Scientist: The target is an exonuclease domain-containing protein from Actinomycetota.

Its sequence is: MVVDLETSGAAPSTGAGITEIGAVKVRGGVIIGEFETFVNPGVQISEFITQLTGITDRMLASAPTIGQVFPSFIEFLGPEAENVLVAHNAPFDVGFLKAAAAHLNYPWPNHHVADTARLARYVLTKDDVINCKLATLAEFFGATTSPTHRALDDARATVDVLHGIIERLGGFGITTLPQFKKVKKRLVSG

The starting minibinder is: DELRRAFERYVRFLEDQYGADLLEDWERDGEVYGRARFPENNNLILVFRYDPAKDDGVLVRID

Predicted complex (target, then binder):
Amino acid sequence: MVVDLETSGAAPSTGAGITEIGAVKVRGGVIIGEFETFVNPGVQISEFITQLTGITDRMLASAPTIGQVFPSFIEFLGPEAENVLVAHNAPFDVGFLKAAAAHLNYPWPNHHVADTARLARYVLTKDDVINCKLATLAEFFGATTSPTHRALDDARATVDVLHGIIERLGGFGITTLPQFKKVKKRLVSG
Amino acid sequence: DELRRAFERYVRFLEDQYGADLLEDWERDGEVYGRARFPENNNLILVFRYDPAKDDGVLVRID
């Protein structure tokens, strides 16, 4: 599952809350599900953040709280054994999700986490891209969804970046078992 | 200086999450200001004051 969050600020430890969740489940290179909701963070959104996101206090006032959303999000994420949590700059998104779980006394699942920004720094050079920002990587890999600072759009862009990274890992001589390559061809039809 | 370090962390948040390019920063009367361009928002340029109490930007003007 690829996830992207919008927030009211930089960190949960300084009082910021989640304002939007966007998530995409991918299997065999194909999107099999999407999850999108606004979240009432219980704090006001600054005009500064509103300028960047287009998200206003009025939009969030009618939205469910994180306590109302979190069970459905965890259900969408699914079993640890079958799903990997993916995000761009993953410590940011995972940090907010863990803080929400702790506040709600909700068990945080032990899913493996992949960070597309870190993976991109492994497989790309400065000759390839000027930086590993999501928009830069989306453009480099020819993503069909550009980042817009809306959670689902950015999650979709991250899916395309992830697929480009995976393809490039194969190009760096990452040894794959013959069966893995055959499975990849059947799955990568997307 | 704690204020400067907090401001720098906030700028990294803007860079990572919103694609910000910090054009300049300055200090005035114990406050720290930033002027940042946002290529992903039609090259919008925002001038903000960093508020350490809220860990947030206070919009000063749009250039």

All structures and changes in binding discussed here are computational predictions, not laboratory measurements.

The first variant is G19D/G57Y. The binder's G19, in a loop, grazes target K133, while G57, on strand 4, lightly brushes target S46 and F48. What happens?

Colleague: The pair is expected to reduce affinity sharply, so the starting sequence remains the working design. The binder can no longer be placed reliably on the target. Tyrosine may be too bulky there, or the loop may need glycine's flexibility, but the two effects cannot be separated.

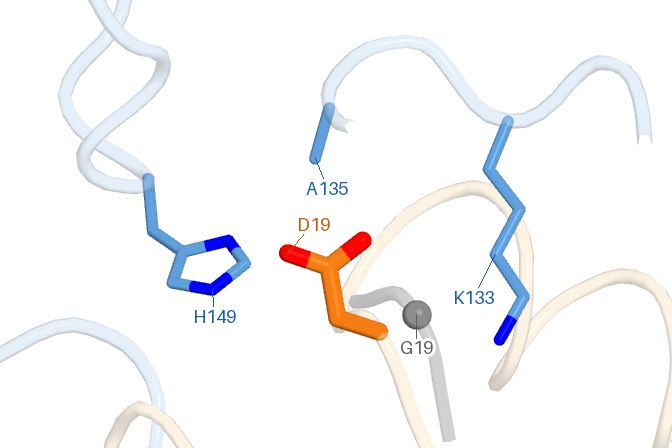
G19D is shown near target K133, A135 and H149, with the old side chain gray, the new one orange and target residues blue. Throughout, dashed lines are the polar contacts of just the one model drawn; the text counts only contacts that most of the models share.

Scientist: What about Q17M/K54M? Q17, on helix 1, rests against target F92, and the loop residue K54 just reaches target T14.

Colleague: Together they are expected to reduce affinity. M17 keeps target F92, adds E6 and makes a backbone hydrogen bond to H149. However, M54 has no lasting contact, and binder Y10 loses target A10. Those losses may outweigh the gains, though neither mutation can be blamed individually.

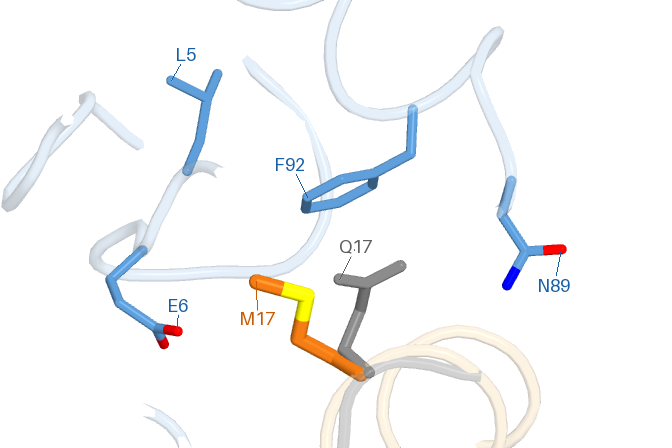
Q17M is shown with target L5, E6, N89 and F92.

Scientist: Binder L59, on strand 4, lies against target E47. How does L59R fare?

Colleague: Reduced affinity is expected. The arginine forms no salt bridge with target E47, instead contacting target F48 and hydrogen bonding to Q51. Binder Y18 gains target I49, while Y10 loses target A10. Leucine's compact fit against the glutamate may be worth more than the new bond.

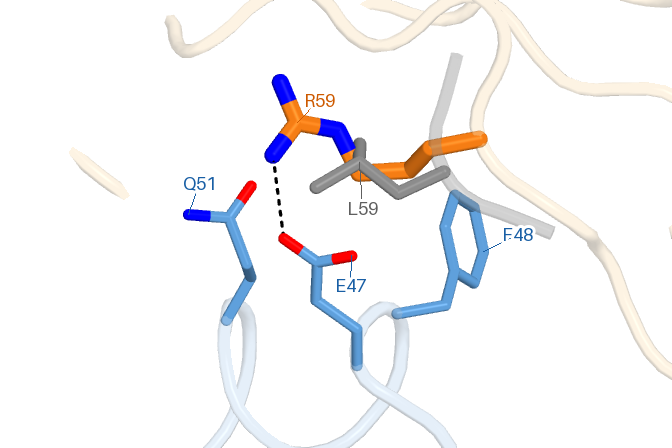
L59R is shown with target E47, F48 and Q51.

Scientist: The binder's loop residue N41 hydrogen bonds to target H149 and the backbone of L52. What does N41D do?

Colleague: It is expected to reduce affinity. D41 keeps the histidine bond but loses the backbone one, and binder E40 also loses its bond to target H149. The likely reason is that asparagine's amide can donate a hydrogen to a backbone carbonyl, which a charged aspartate cannot.

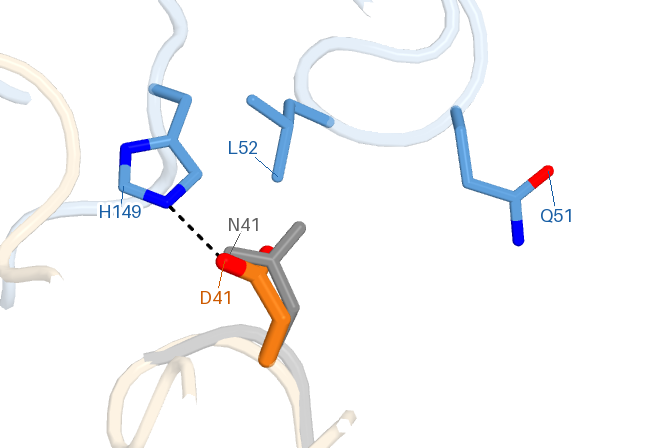
N41D appears beside target Q51, L52 and H149.

Scientist: Consider D55T/D56E, on strand 4. D55 sits against target T14 and hydrogen bonds to it, while D56 bonds to target S46.

Colleague: That combination is expected to reduce affinity. T55 preserves both interactions with target T14, but E56 only skims target S8 and S46. Glutamate's extra carbon may carry the carboxylate out of bonding position, although the threonine could also contribute.

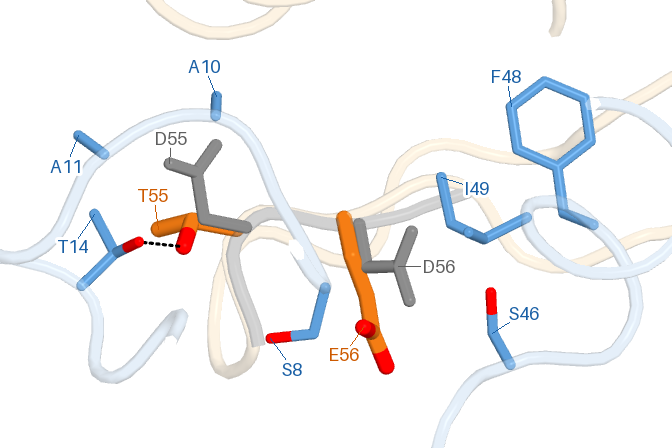
D55T/D56E is shown with nearby target residues, including S8, T14 and S46.

Scientist: The binder's own F48, on strand 3, meets the target's F48. What comes of F48H in the binder?

Colleague: The expectation is reduced affinity. Histidine still touches the target's ring, but it is smaller and more polar, so it probably makes a poorer partner for this hydrophobic surface.

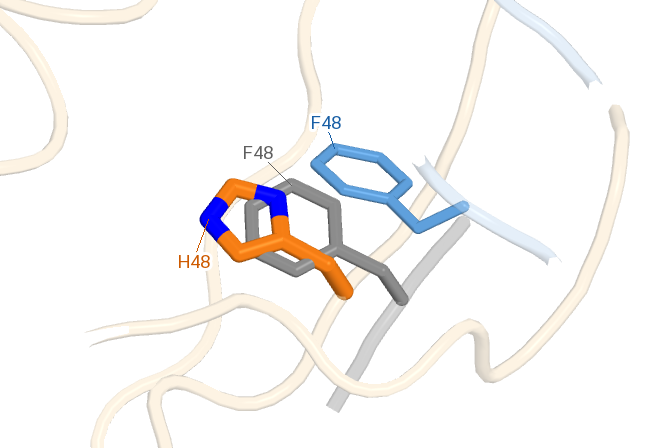
Binder mutation F48H is shown beside target F48.

Scientist: And D21S/N41G? D21, on strand 1, forms a salt bridge with target K133, and N41 has its bonds to target L52 and H149.

Colleague: This variant is expected to reduce affinity. S21 hardly reaches the lysine, and G41 makes no stable contact. Losing the charge pair and both hydrogen bonds plausibly explains the result, with each mutation's share unknown.

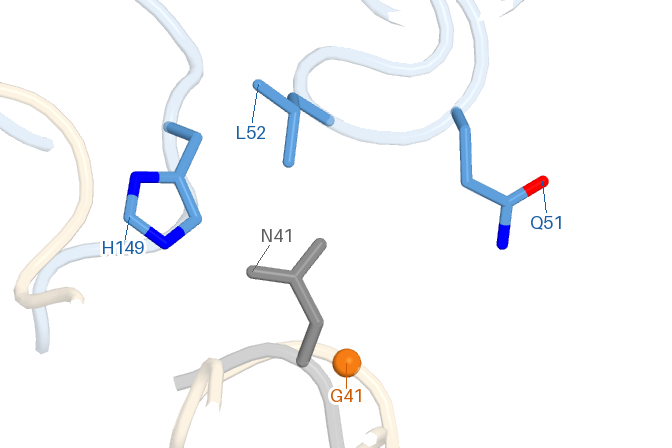
N41G is shown with target Q51, L52 and H149.

Scientist: Binder I62, on strand 4, has only a glancing contact with target Q51. How about I62K?

Colleague: It is expected to enhance affinity, and it enters the working design. The lysine lies along target Q51 and hydrogen bonds to it, although binder E40 loses its bond to target H149. A long chain ending in a donor seems to suit that glutamine better than a branched hydrocarbon does.

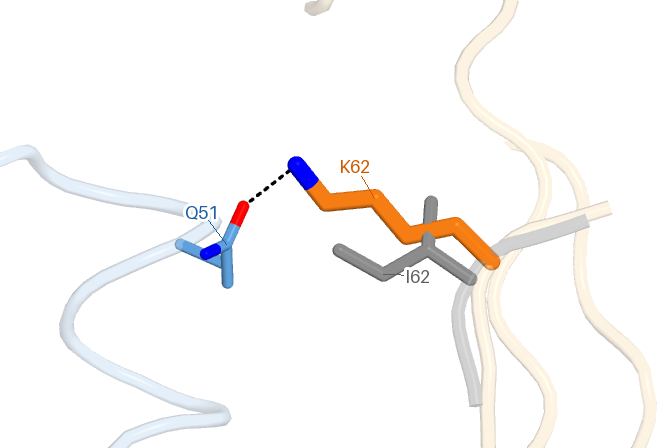
I62K appears beside target Q51.

Scientist: With K62 in place, what does L59N do to the leucine's position against target E47?

Colleague: Affinity is expected to drop. N59 gives up that contact and hydrogen bonds to target Q51, while binder K62 loses its own bond there, suggesting competition for one partner. As with arginine, trading leucine's packing for a bond to the glutamine appears unfavorable.

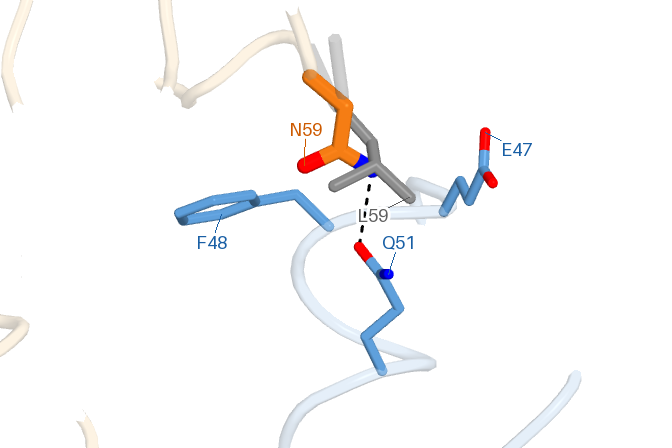
L59N is shown with target E47, F48 and Q51.

Scientist: Binder D16, on helix 1, leans on target N89. What is the prediction for D16Q?

Colleague: Affinity is expected to stay about the same, so D16 remains. Glutamine makes the same contact, which suggests that the negative charge matters little here.

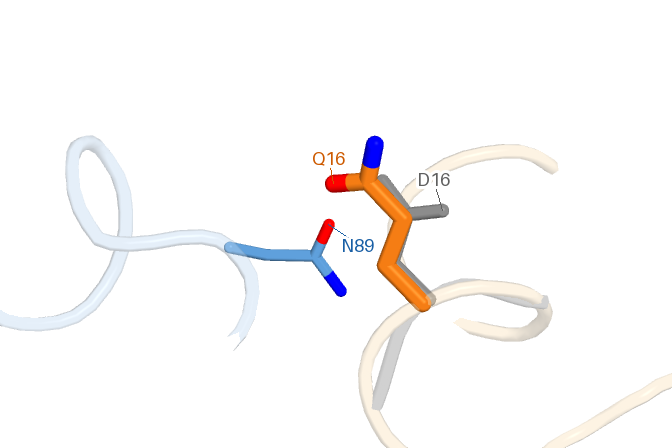
D16Q is shown beside target N89.

Scientist: Back at binder F48, which faces the target's phenylalanine, what does F48I give?

Colleague: It is expected to reduce affinity. I48 still contacts target F48, but target I49 now meets binder Y18 instead of F13. Since both histidine and isoleucine fall short, the position probably favors a side chain that is large, aromatic and nonpolar all at once.

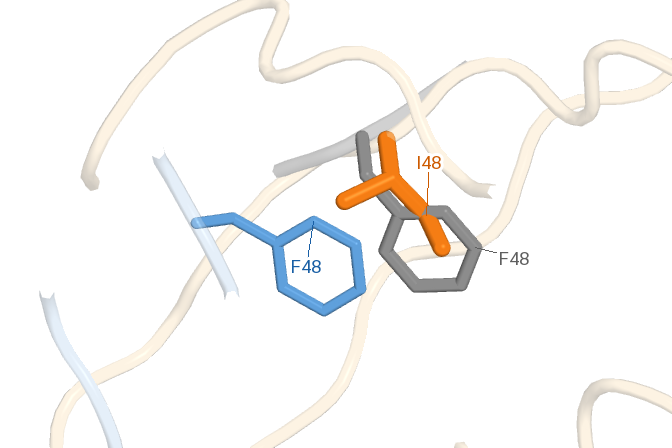
Binder mutation F48I is shown with target F48.

Scientist: Binder L14 also contacts target F48, from helix 1. What happens with L14K?

Colleague: A large reduction in affinity is expected. No dependable arrangement of the complex emerges, so the lysine's contacts are unknown. Placing a charge in a hydrophobic cluster would be costly, because it must shed water without an obvious partner to compensate.

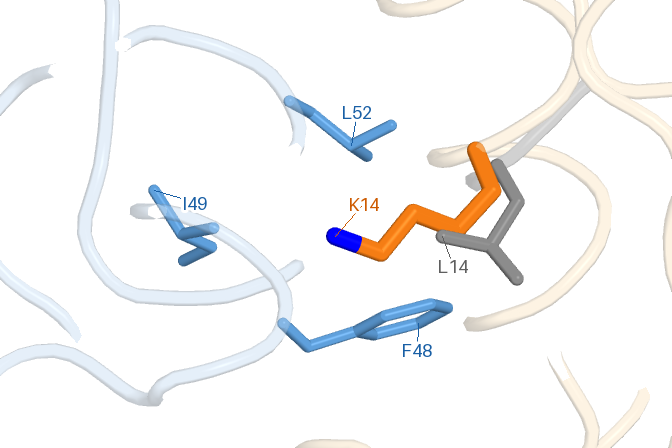
L14K is shown near target F48, I49 and L52.

Scientist: Take E15I/L44M. E15, on helix 1, grazes target K133, and L44, on strand 3, just reaches target Q51.

Colleague: The pair is expected to enhance affinity, and both mutations join K62 in the working design. I15 still only brushes target K133, while M44 lightly touches target Q51 and L52. Such faint contacts do not explain the gain, and neither mutation can be credited alone.

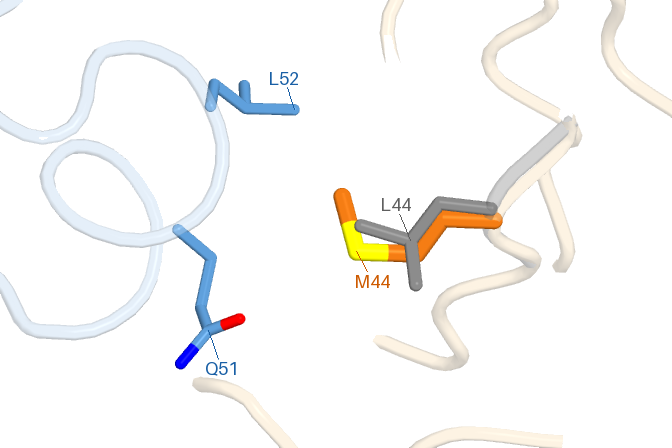
L44M appears with target Q51 and L52.

Scientist: The binder's loop residue E40 rests on target A135 and H149. Does E40D matter?

Colleague: Little change in affinity is expected, and E40 stays. The shorter aspartate loses target A135 but keeps H149 and hydrogen bonds to it. Binder Y18 adds a backbone bond to that histidine, and M44 settles against target Q51. The gains and the loss may roughly cancel.

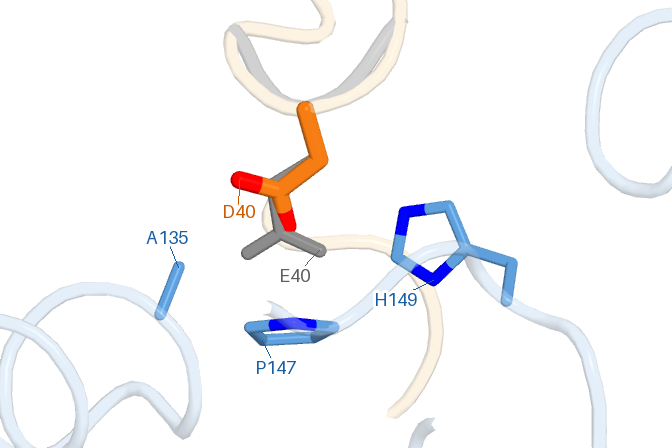
E40D is shown with target A135, P147 and H149.

Scientist: Binder E2, early in helix 1, has no consistent contact with the target. What about reversing its charge with E2R?

Colleague: That is expected to leave affinity essentially unchanged, and it is not kept. Arginine finds no steady partner either, presumably because the position is too far from the interface.

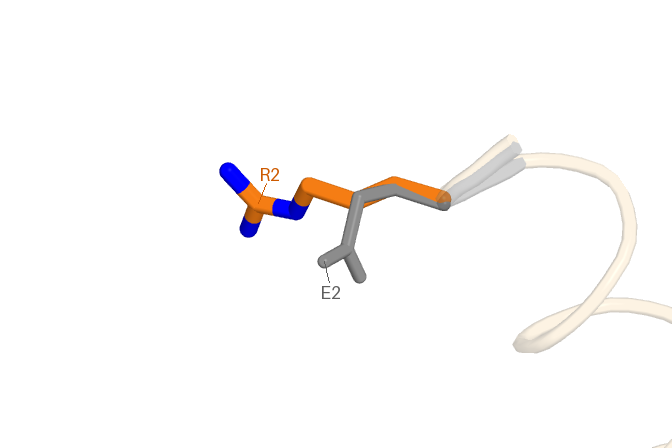
E2R is shown with no target residue close enough to draw.

Scientist: How does F13L/F38L turn out? F13, on helix 1, contacts target G9, A10, I49 and F92, while F38, on strand 2, contacts target L52.

Colleague: It is expected to reduce affinity greatly. L13 retains only target A10 and F92, while L38 keeps target L52. Binder Y18 loses its packing on target H149, N41 its bond to that histidine, and D55 its bond to target T14. New contacts from binder E40, L46 and L59, to target H149, Q51 and F48 respectively, do not compensate. The rings may seat the whole interface in a way smaller leucines cannot, though their separate roles are unresolved.

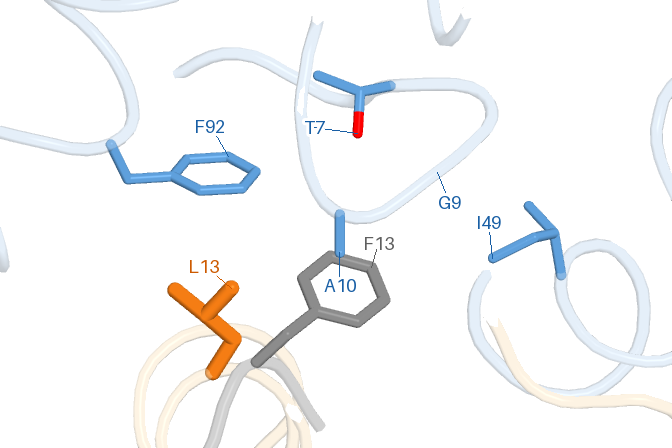
F13L is shown among target T7, G9, A10, I49 and F92.

Scientist: Binder G57, on strand 4, still only skims target S46 and F48. What does G57A do?

Colleague: Enhanced affinity is expected, so A57 goes into the working design. Its methyl group presses against target F48, and binder M44 gains firmer contact with target Q51, although Y10 loses target F48. Alanine probably fills a small gap and may steady the strand. The earlier tyrosine might have overfilled that space, but it came with another mutation.

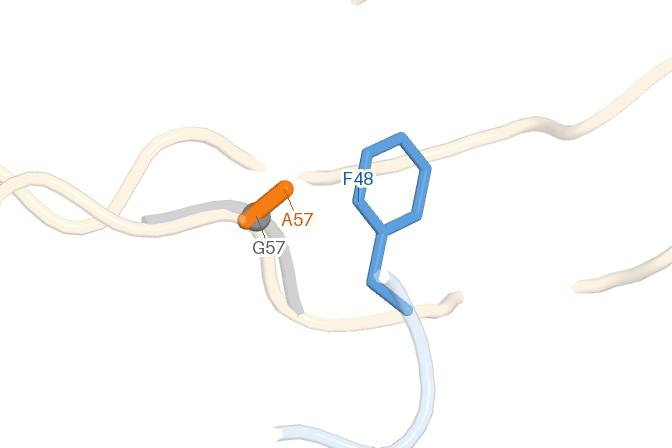
G57A is shown beside target F48.

Scientist: Binder E24, on strand 1, makes no lasting contact with the target. And E24S?

Colleague: No appreciable shift in affinity is expected, so E24 is retained. Serine does not engage the target either, consistent with a position outside the binding surface.

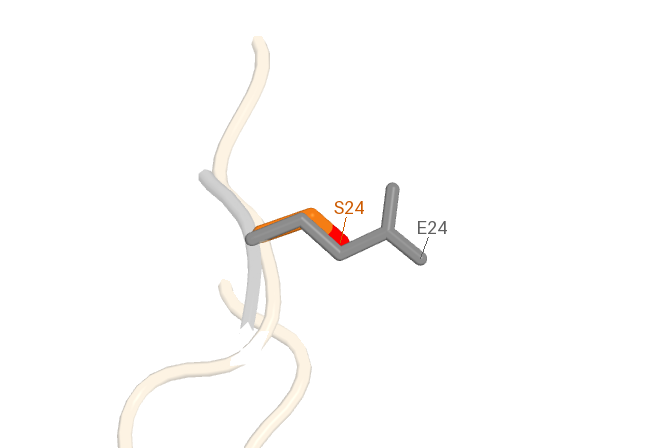
E24S is shown without target residues, as none lies near enough.

Scientist: Which design comes out best overall?

Colleague: The one carrying E15I/L44M/G57A/I62K. Together these mutations are expected to enhance affinity greatly over the start, and the interface is predicted with confidence.

Its sequence is: DELRRAFERYVRFLIDQYGADLLEDWERDGEVYGRARFPENNNMILVFRYDPAKDDAVLVRKD

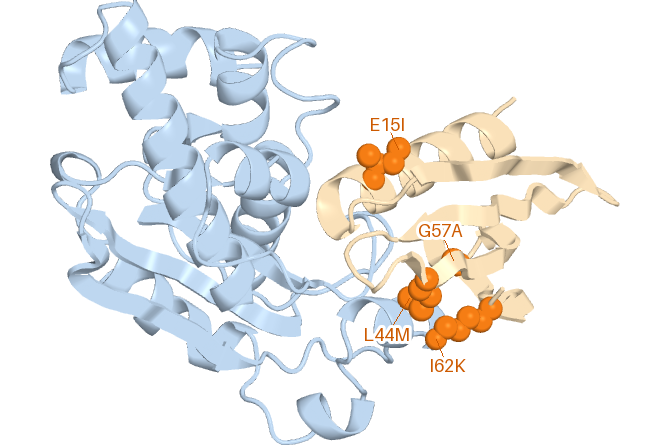
The final complex is shown with the target pale blue, the binder pale orange and the side chains that differ from the start as orange spheres.

Scientist: So what does this target want from a binder?

Colleague: The predictions favor hydrophobic cover for target F48, I49, L52 and F92. Binder L14, L46, F48 and a small A57 gather around target F48, while the rings of F13, Y18 and F38 cover the rest. Leucine is preferred at binder position 59, against target E47.

Around that core, they favor well-placed polar groups: binder N41's amide for target H149 and the L52 backbone, D21's charge for target K133, and the short D55 and D56 for target T14 and S46. Near target Q51, lysine is favored at binder position 62, although its hydrogen bond is not among the final complex's steady contacts. Binder M44 and I15 are supported only as a pair.

The predictions argue against putting a charge at binder position 14, shrinking the core aromatic side chains, removing the donor at 41, or trading the packing at 59 for a hydrogen bond. They also counsel caution with substantial additions at 19 and 57, where the binder's backbone runs close to the target.